# Antibody contacts on a Weissella acylphosphatase

This site on Weissella acylphosphatase poses a mixed chemical problem. A glycine-rich loop offers mostly backbone, positively charged side chains stand on either side of it, and the adjoining helix exposes a tryptophan. A binder has to bring polar and hydrophobic partners to a small area.

Target sequence: MQQAVRMNVFGRVQGVGFRWAARQLAERLNIKGYVVNKDDGSVLIEAQGEQADLRKFMAQVEIGPSNGTKVHHVMISSLEVNPEHTVFKIY

Starting antibody Fv: VH: QVQLKESGPDLVQPSQTLSLTCTVSGFSLTSVNVHWVRQPPGKGLEWVGTLFYDGDTDYNSALKSRLSISRDTSKNQVFLKLSSLETEDTAMYYCTRDPDADDDYRAALYWGQGTSVTVSS VL: DIQMTQTTSSLSASLGDRVTFSCRASQDIYNYLNWYQQKPDGTVKLLIFYASNLQSGVPSRFSGSGSGTDYSLTIANLEQEDFATYFCQQFDSKSWTFGSGTKLEIK

This is the structural model for those sequences.
Amino acid sequence: MQQAVRMNVFGRVQGVGFRWAARQLAERLNIKGYVVNKDDGSVLIEAQGEQADLRKFMAQVEIGPSNGTKVHHVMISSLEVNPEHTVFKIY
Amino acid sequence: QVQLKESGPDLVQPSQTLSLTCTVSGFSLTSVNVHWVRQPPGKGLEWVGTLFYDGDTDYNSALKSRLSISRDTSKNQVFLKLSSLETEDTAMYYCTRDPDADDDYRAALYWGQGTSVTVSS
Amino acid sequence: DIQMTQTTSSLSASLGDRVTFSCRASQDIYNYLNWYQQKPDGTVKLLIFYASNLQSGVPSRFSGSGSGTDYSLTIANLEQEDFATYFCQQFDSKSWTFGSGTKLEIK
């Protein structure tokens, strides 16, 4: 079952390789969407995929997908699946 | 315009503490991570540690007990202190900087010229 | 710590040659690997980031490849300025580690 979420990730999450690690993780789990730095220092992810894979993706993001990252907290909300997401992009 | 310049003593004695300064320009220490890397004569590169833009640090596990990295953001300076010096600490010491946050990969992208430190009695 | 092994300490080659440098990690590093060039004067330059991405300003004759534990840097059509020492470096773990370097010499 395909699901989609928005994640707002707060902490030491910019300039530490977070977006590259998130894309690597997304590719392994067949997650589509994108990741982008926000002006407030947080990272925004929109991610979609199979429910079980998406749960793994979210869990790894909360732990920190790369060394050097320190995630303080993640806000997660549901999204409708967007069929135009065919890859996982870094913006 | 990004520049990093290392400074400090060129000769120190065993058991003393090495104090090096990296003076930076063209960026803010609160926006990007800075690294120290050293190279003993005739040998390869060795990462010493990282100062993150939030002030936190990661240290090479082999050096961690003797190592302190800090900064003064108002003076655009990063400091390296390595205590209990040994002759094996003789090296060229470099400060380096990560790519910009928008590029978001970790690397020693910008390098200072390095400063030579000899630990000898 | 993750160990990076460059078993070849030096290579000899001529202008115009193609050479390949090898680097092996002690565990999977998931393409978190950089390649650096160090000139004889000590100047160090990033060439390749994330295993295969060419850094801005680096000539296209440089390329990176590999995955898992085995990575390579290739220089096609060697030029005079390419005779230098090449280091791989992993950034998968907290502690960065470099390979010992491979020196590229004329002839």
């Amino acid at each position: 079952m395909q699901q989609a979420v928005r994640m707002n990730v707060f902490g030491r999450v910019q300039g530490v390789g977070f977006r590259w690690a998130a894309r690597q993780l997304a590719e392994r789990l067949n997650i589509k969407g994108y990741v982008v730095n926000k002006d407030d220092g947080s990272v925004l992810i929109e991610a979609q995929g199979e429910q079980a894979d998406l749960r793994k993706f979210m869990a790894q993001v909360e732990i920190g997908p790369s060394n050097g990252t320190k995630v303080h907290h993640v806000m997660i909300s549901s999204l409708e699946v967007n069929p135009e997401h065919t890859v996982f992009k870094i913006y | 315009q990004v520049q990093l310049k290392e400074s400090g003593p060129d000769l120190v004695q065993p058991s003393q503490t090495l104090s090096l300064t990296c003076t930076v320009s063209g960026f803010s220490l609160t926006s990007v991570n800075v690294h120290w890397v050293r190279q003993p004569p005739g040998k390869g590169l060795e990462w010493v540690g990282t100062l993150f833009y939030d002030g936190d640090t990661d240290y090479n596990s082999a050096l961690k007990s003797r190592l302190s990295i800090s900064r003064d953001t108002s003076k655009n300076q990063v400091f390296l202190k390595l205590s209990s010096l040994e002759t094996e600490d003789t090296a060229m010491y470099y400060c380096t900087r990560d790519p910009d946050a928008d590029d978001d990969y970790r690397a020693a992208l910008y390098w200072g010229q390095g400063t030579s430190v000899t630990v000898s009695s | 710590d993750i160990q990076m092994t460059q078993t070849t300490s030096s290579l000899s080659a001529s202008l115009g040659d193609r050479v390949t440098f090898s680097c092996r990690a002690s565990q999977d590093i998931y393409n978190y690997l950089n390649w650096y060039q160090q000139k004889p004067d000590g100047t160090v330059k990033l060439l390749i980031f994330y295993a295969s991405n060419l850094q801005s300003g680096v000539p296209s004759r440089f390329s990176g490849s590999g995955s898992g534990t085995d990575y390579s840097l290739t220089i096609a059509n060697l030029e005079q300025e390419d005779f230098a020492t090449y280091f791989c470096q992993q950034f998968d773990s907290k502690s960065w580690t470099f390979g010992s370097g491979t020196k590229l010499e004329i002839k």

All structures and binding outcomes here are predictions, with no experiment behind them. Numbering runs sequentially along each chain and follows no antibody scheme. Antibody residues are marked heavy or light, and unmarked residues belong to the target. Each variant is built on, and compared with, the best design so far, called the parent.

## The light chain beside the helix

The first variant is light Y32F + light F91H. Light Y32, in CDR-L1, packs on A21 of the target helix, while light F91, in CDR-L3, has no steady target contact. Computed binding goes up, and both swaps enter the parent. Light F32 still rests on A21, and light H91 hydrogen-bonds through its backbone to N67. Phenylalanine may suit the nonpolar alanine, or histidine may help position CDR-L3, but the two effects cannot be separated.

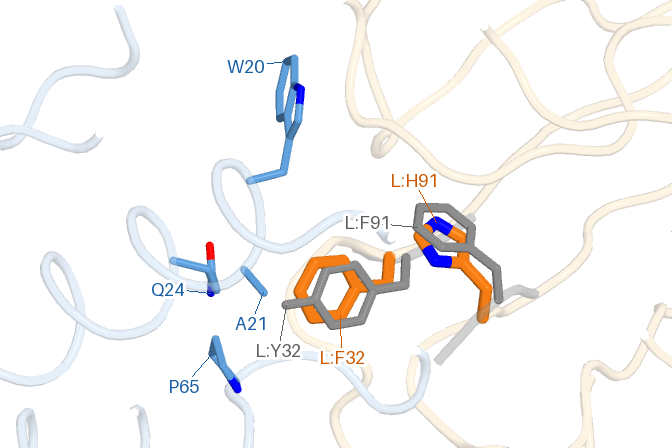
Light Y32F + light F91H near W20, A21, Q24 and P65, with old side chains in gray, new ones in orange and target residues in blue. The close-ups each come from a single predicted structure, whose polar contacts are dashed; only those that persist from model to model count as bonds in the text.

## The heavy chain along the glycine-rich loop

Heavy Y53V + heavy D104S alters two contacts with the loop. Heavy Y53, in CDR-H2, packs on R12 and hydrogen-bonds to the Q14 backbone. Heavy D104, in CDR-H3, hydrogen-bonds to the backbone from G15 through R19, packs on G17 and R19, and forms a salt bridge with R19. Predicted affinity falls sharply, and the antibody has no reliable pose. Valine lacks the ring and hydroxyl, serine lacks the charge, and either loss could be responsible.

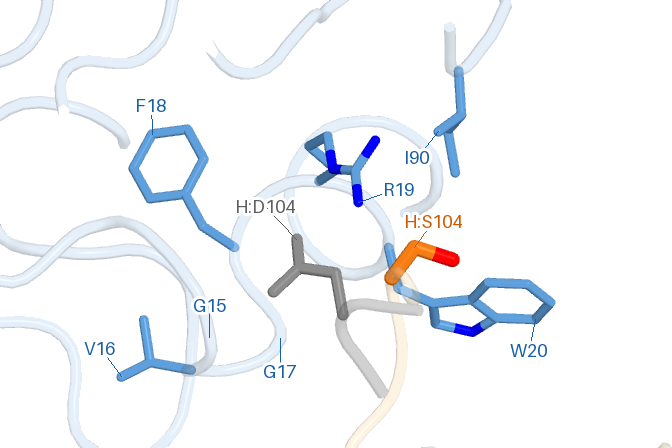
Heavy D104S beside the target segment from G15 to W20.

Heavy F52Y adds a hydroxyl to a CDR-H2 ring that lies against R12, V16 and G68. Computed binding holds level, and the parent stays. The tyrosine keeps R12 and G68 but loses V16, while heavy R106 gains packing on G17. Either ring appears to serve here.

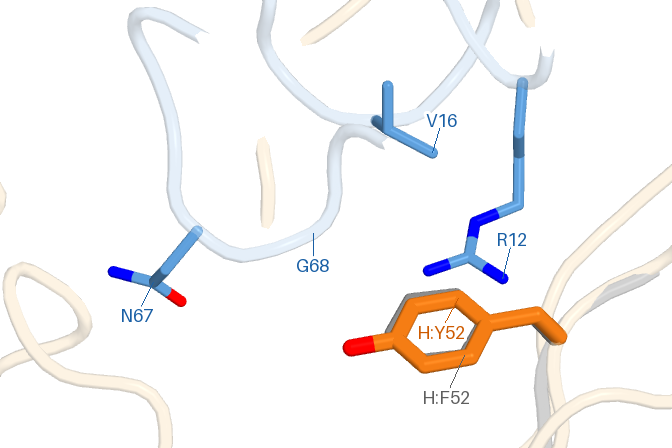
Heavy F52Y with R12, V16, N67 and G68.

In heavy N33K + heavy D56E, the CDR-H1 asparagine being replaced hydrogen-bonds to the G15 backbone, and the CDR-H2 aspartate forms salt bridges with R12 and K70. Predicted binding is much weaker, with no trustworthy placement on the target. Lysine may be too long and too positive for this site, or glutamate may hold its charge too far out. The pairing leaves the cause open.

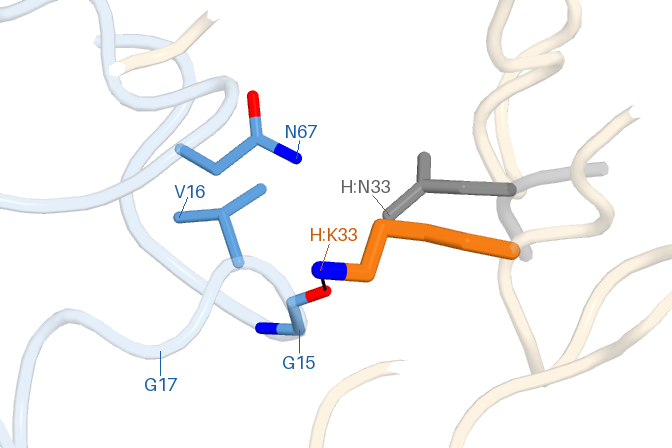
Heavy N33K near G15, V16, G17 and N67.

## CDR-H3 and its light-chain neighbours

Heavy D98F + light S93N replaces a CDR-H3 aspartate that only grazes G15 and a CDR-L3 serine whose backbone hydrogen-bonds to N67. Computed binding goes down steeply, and the pose becomes uncertain. A bulky ring replacing a charge at the base of CDR-H3 could distort that loop, although the light-chain swap cannot be ruled out.

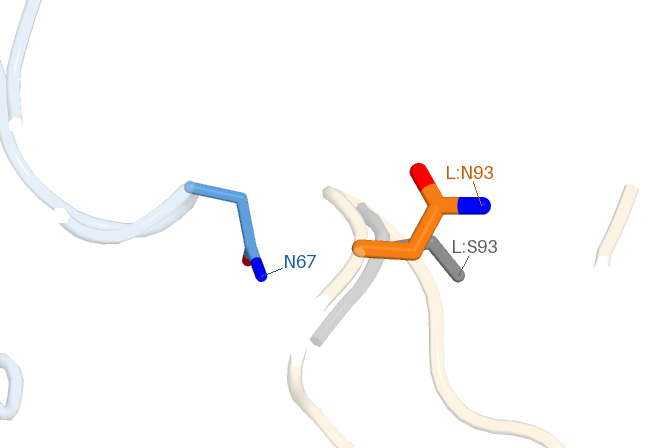
Light S93N near N67, with the variant laid onto the parent's pose.

Heavy D104Y changes only the aspartate that engages the loop backbone and R19. The fall in predicted affinity is large, and no dependable pose remains. A compact carboxylate can accept hydrogen bonds from a run of backbone NH groups while pairing with arginine, much as a phosphate would. Tyrosine, large and neutral, probably cannot fill that role.

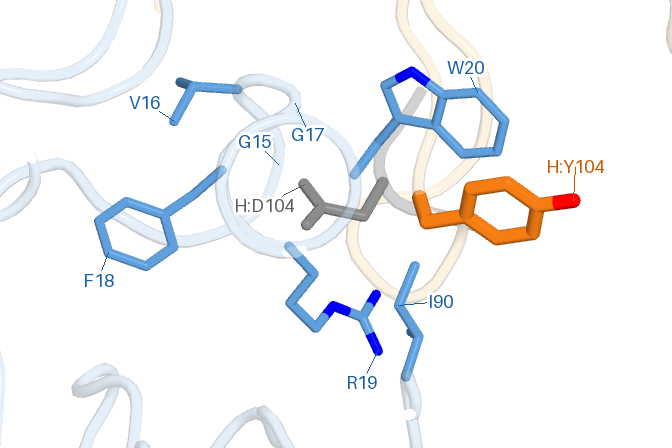
Heavy D104Y against the target residues from G15 to W20.

Heavy D104K + light F49L reverses the charge of that same aspartate and replaces a framework ring that packs on W20. Predicted binding is far weaker, and the model cannot settle on a complex. A positive charge facing R19 and the backbone NH groups is a likely cause, consistent with the other swaps at heavy 104. The leucine's own effect is unknown.

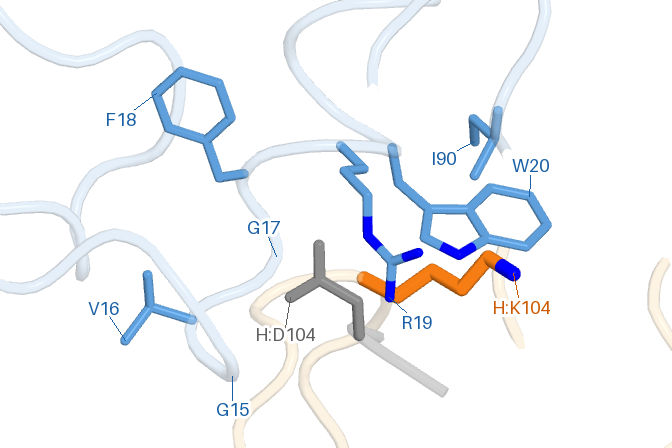
Heavy D104K beside G15 through W20, with the variant laid onto the parent's pose.

Heavy D103E lengthens the neighbouring aspartate, whose backbone hydrogen-bonds to W20. Computed binding is essentially unchanged, so the swap is set aside. The bond persists, and heavy Y105 now packs on W20. A contact made through the backbone plausibly leaves room for a longer side chain.

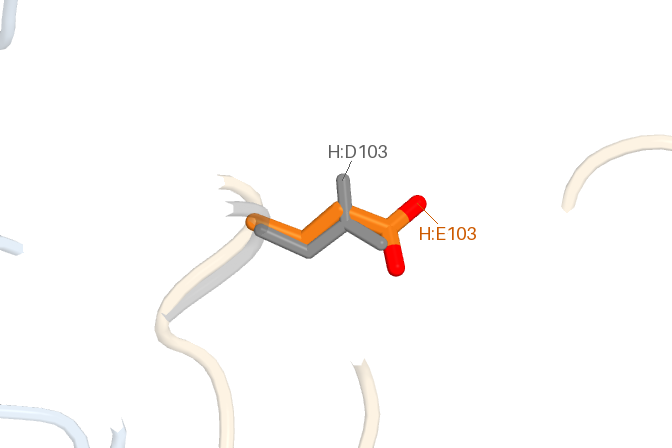
Heavy D103E, with no target residue close enough to be drawn.

Heavy D102R + light F32Y changes a residue whose backbone bonds to R19 and restores the hydroxyl on the ring against A21. Predicted affinity falls. Both positions keep their contacts, but light Y30 loses its packing on Q24 and light Y50 loses its hydrogen bond to that residue. Arginine may be unwelcome near R19, or the hydroxyl may shift the light chain along the helix. Neither swap is tested alone.

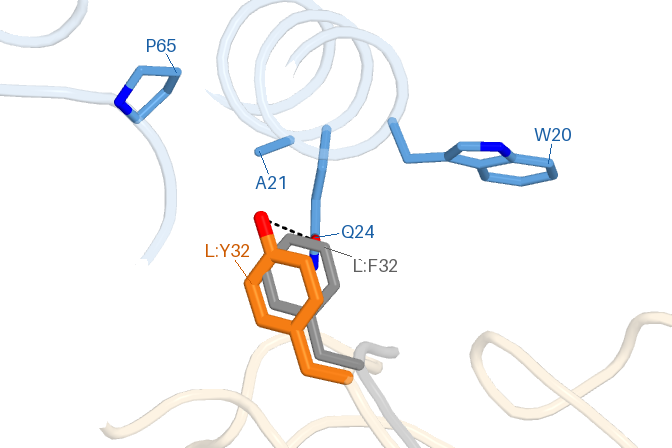
Light F32Y with W20, A21, Q24 and P65.

## CDR-H2 and the flanks of CDR-H3

Heavy Y53L replaces only the tyrosine that packs on R12 and bonds to the Q14 backbone. Predicted binding is weaker. Leucine merely brushes Q14 and G15, retaining neither interaction. Like the valine tried earlier, it has no flat face to lay against arginine and no polar tip, which likely explains the loss.

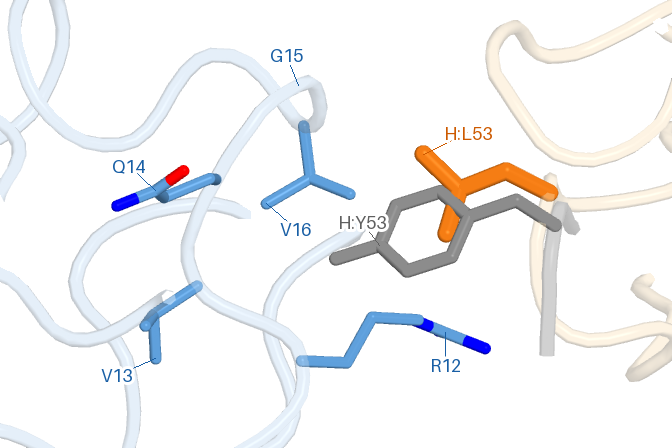
Heavy Y53L beside the target stretch from R12 to V16.

Heavy A108L enlarges a CDR-H3 residue with no steady target contact. Computed binding goes up, and this variant becomes the parent. The leucine makes no steady contact either, but heavy Y105 gains packing on W20. Leucine may brace CDR-H3 from within the antibody. The contacts alone do not explain the gain, since the same packing appeared with heavy D103E without benefit.

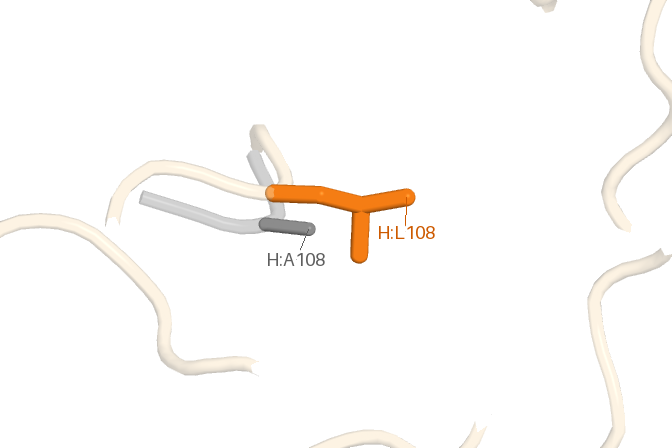
Heavy A108L, with no target residue near enough to appear.

Heavy A101P puts a proline where the CDR-H3 backbone hydrogen-bonds to R19. Predicted affinity stays about level, and the alanine is kept. The bond survives, and heavy D104 picks up a hydrogen bond to the F18 backbone. The antibody loop apparently accommodates proline's rigid ring without profiting from it.

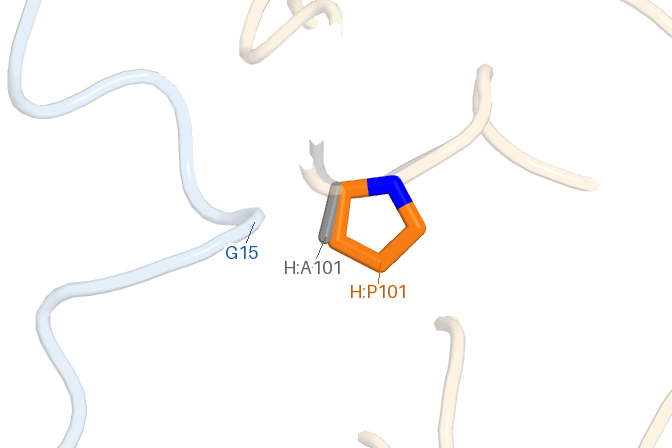
Heavy A101P near G15.

## CDR-L2 and CDR-L3

Light S93E adds a charge at a serine that, in this parent, makes only marginal contact with N67. There is no real change in computed binding, and the swap is not adopted. Glutamate touches N67 just as lightly, so its charge probably finds no partner on the target.

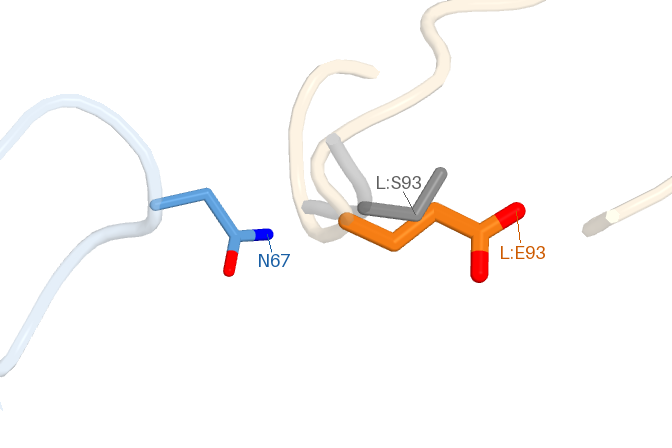
Light S93E beside N67.

Light Y50W enlarges a CDR-L2 ring that packs on W20. Predicted binding is about the same, leaving the parent in place. Tryptophan reaches both W20 and A21, and heavy D104 gains hydrogen bonds to the backbone of G17 and F18. The tyrosine may already supply most of the useful packing.

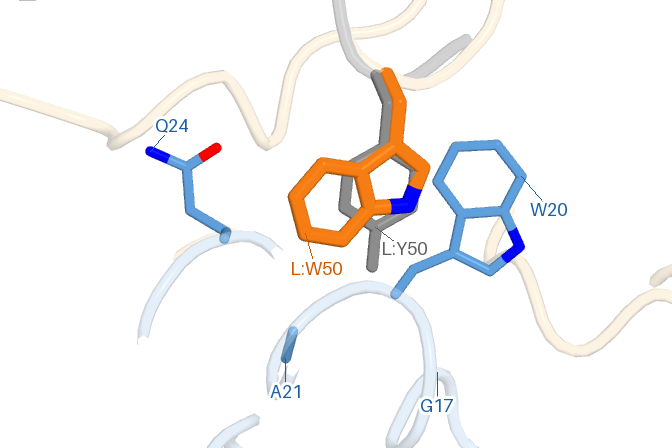
Light Y50W with G17, W20, A21 and Q24.

Light S93W places a large ring at the serine that skims N67. Predicted affinity falls a long way. Tryptophan still hardly meets N67, while elsewhere light F32 gains packing on Q24 and heavy A101 loses its backbone bond to R19. Since flexible glutamate is tolerated, the rigid bulk may be shifting neighbouring antibody loops, though these small contact changes do not fully explain so large a drop.

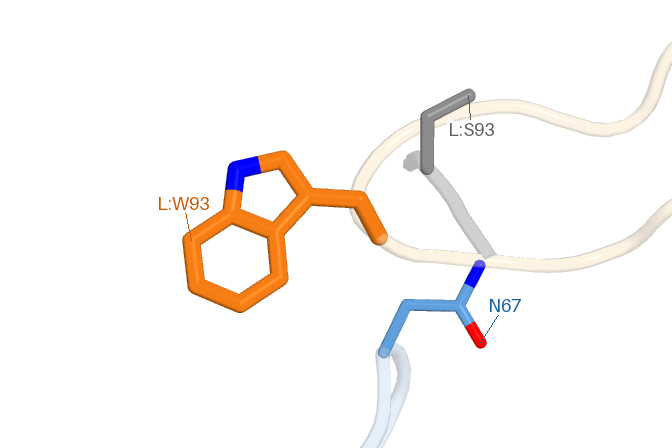
Light S93W beside N67.

## The whole interface

The best design carries light Y32F + light F91H + heavy A108L. Its predicted binding is much stronger than that of the starting antibody, and its interface is modelled with confidence.

Final sequence: VH: QVQLKESGPDLVQPSQTLSLTCTVSGFSLTSVNVHWVRQPPGKGLEWVGTLFYDGDTDYNSALKSRLSISRDTSKNQVFLKLSSLETEDTAMYYCTRDPDADDDYRALLYWGQGTSVTVSS VL: DIQMTQTTSSLSASLGDRVTFSCRASQDIYNFLNWYQQKPDGTVKLLIFYASNLQSGVPSRFSGSGSGTDYSLTIANLEQEDFATYFCQQHDSKSWTFGSGTKLEIK

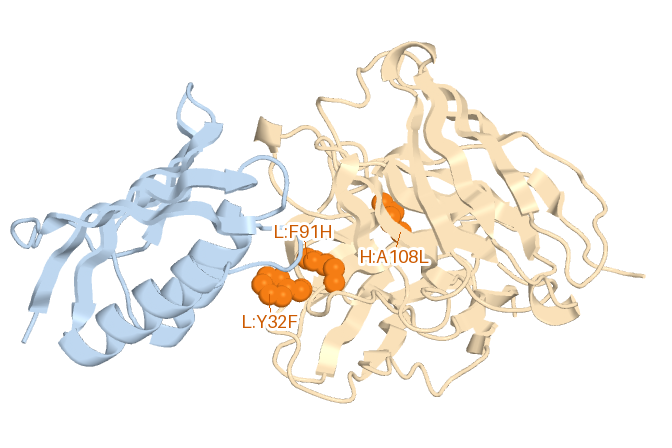
The final complex, with the target in pale blue, the antibody in pale orange and side chains that differ from the start as orange spheres.

The predictions favor an aspartate at heavy 104, bound to the target loop's backbone and R19. Every variant that replaces it loses a reliable pose. Around R12 they favor tyrosine at heavy 53 and either phenylalanine or tyrosine at heavy 52. Heavy D54 and heavy D56 supply salt bridges there, and heavy N33 bonds to the G15 backbone, though none of these is tested alone.

Along the helix, the modelled interface relies largely on aromatic side chains: light F49, light Y50 and heavy Y105 on W20, light F32 on A21, and light Y30 on Q24 and R28. Heavy 101 to 103 bind through their backbone, and proline at heavy 101 or glutamate at heavy 103 is tolerated. The predictions also favor light F32 and light H91 as a pair, and leucine at heavy 108, away from direct contact.

They disfavor losing the heavy 104 carboxylate, an aliphatic residue at heavy 53 and tryptophan at light 93. Added positive charge near the target's arginines also looks risky, although that evidence comes only from paired swaps.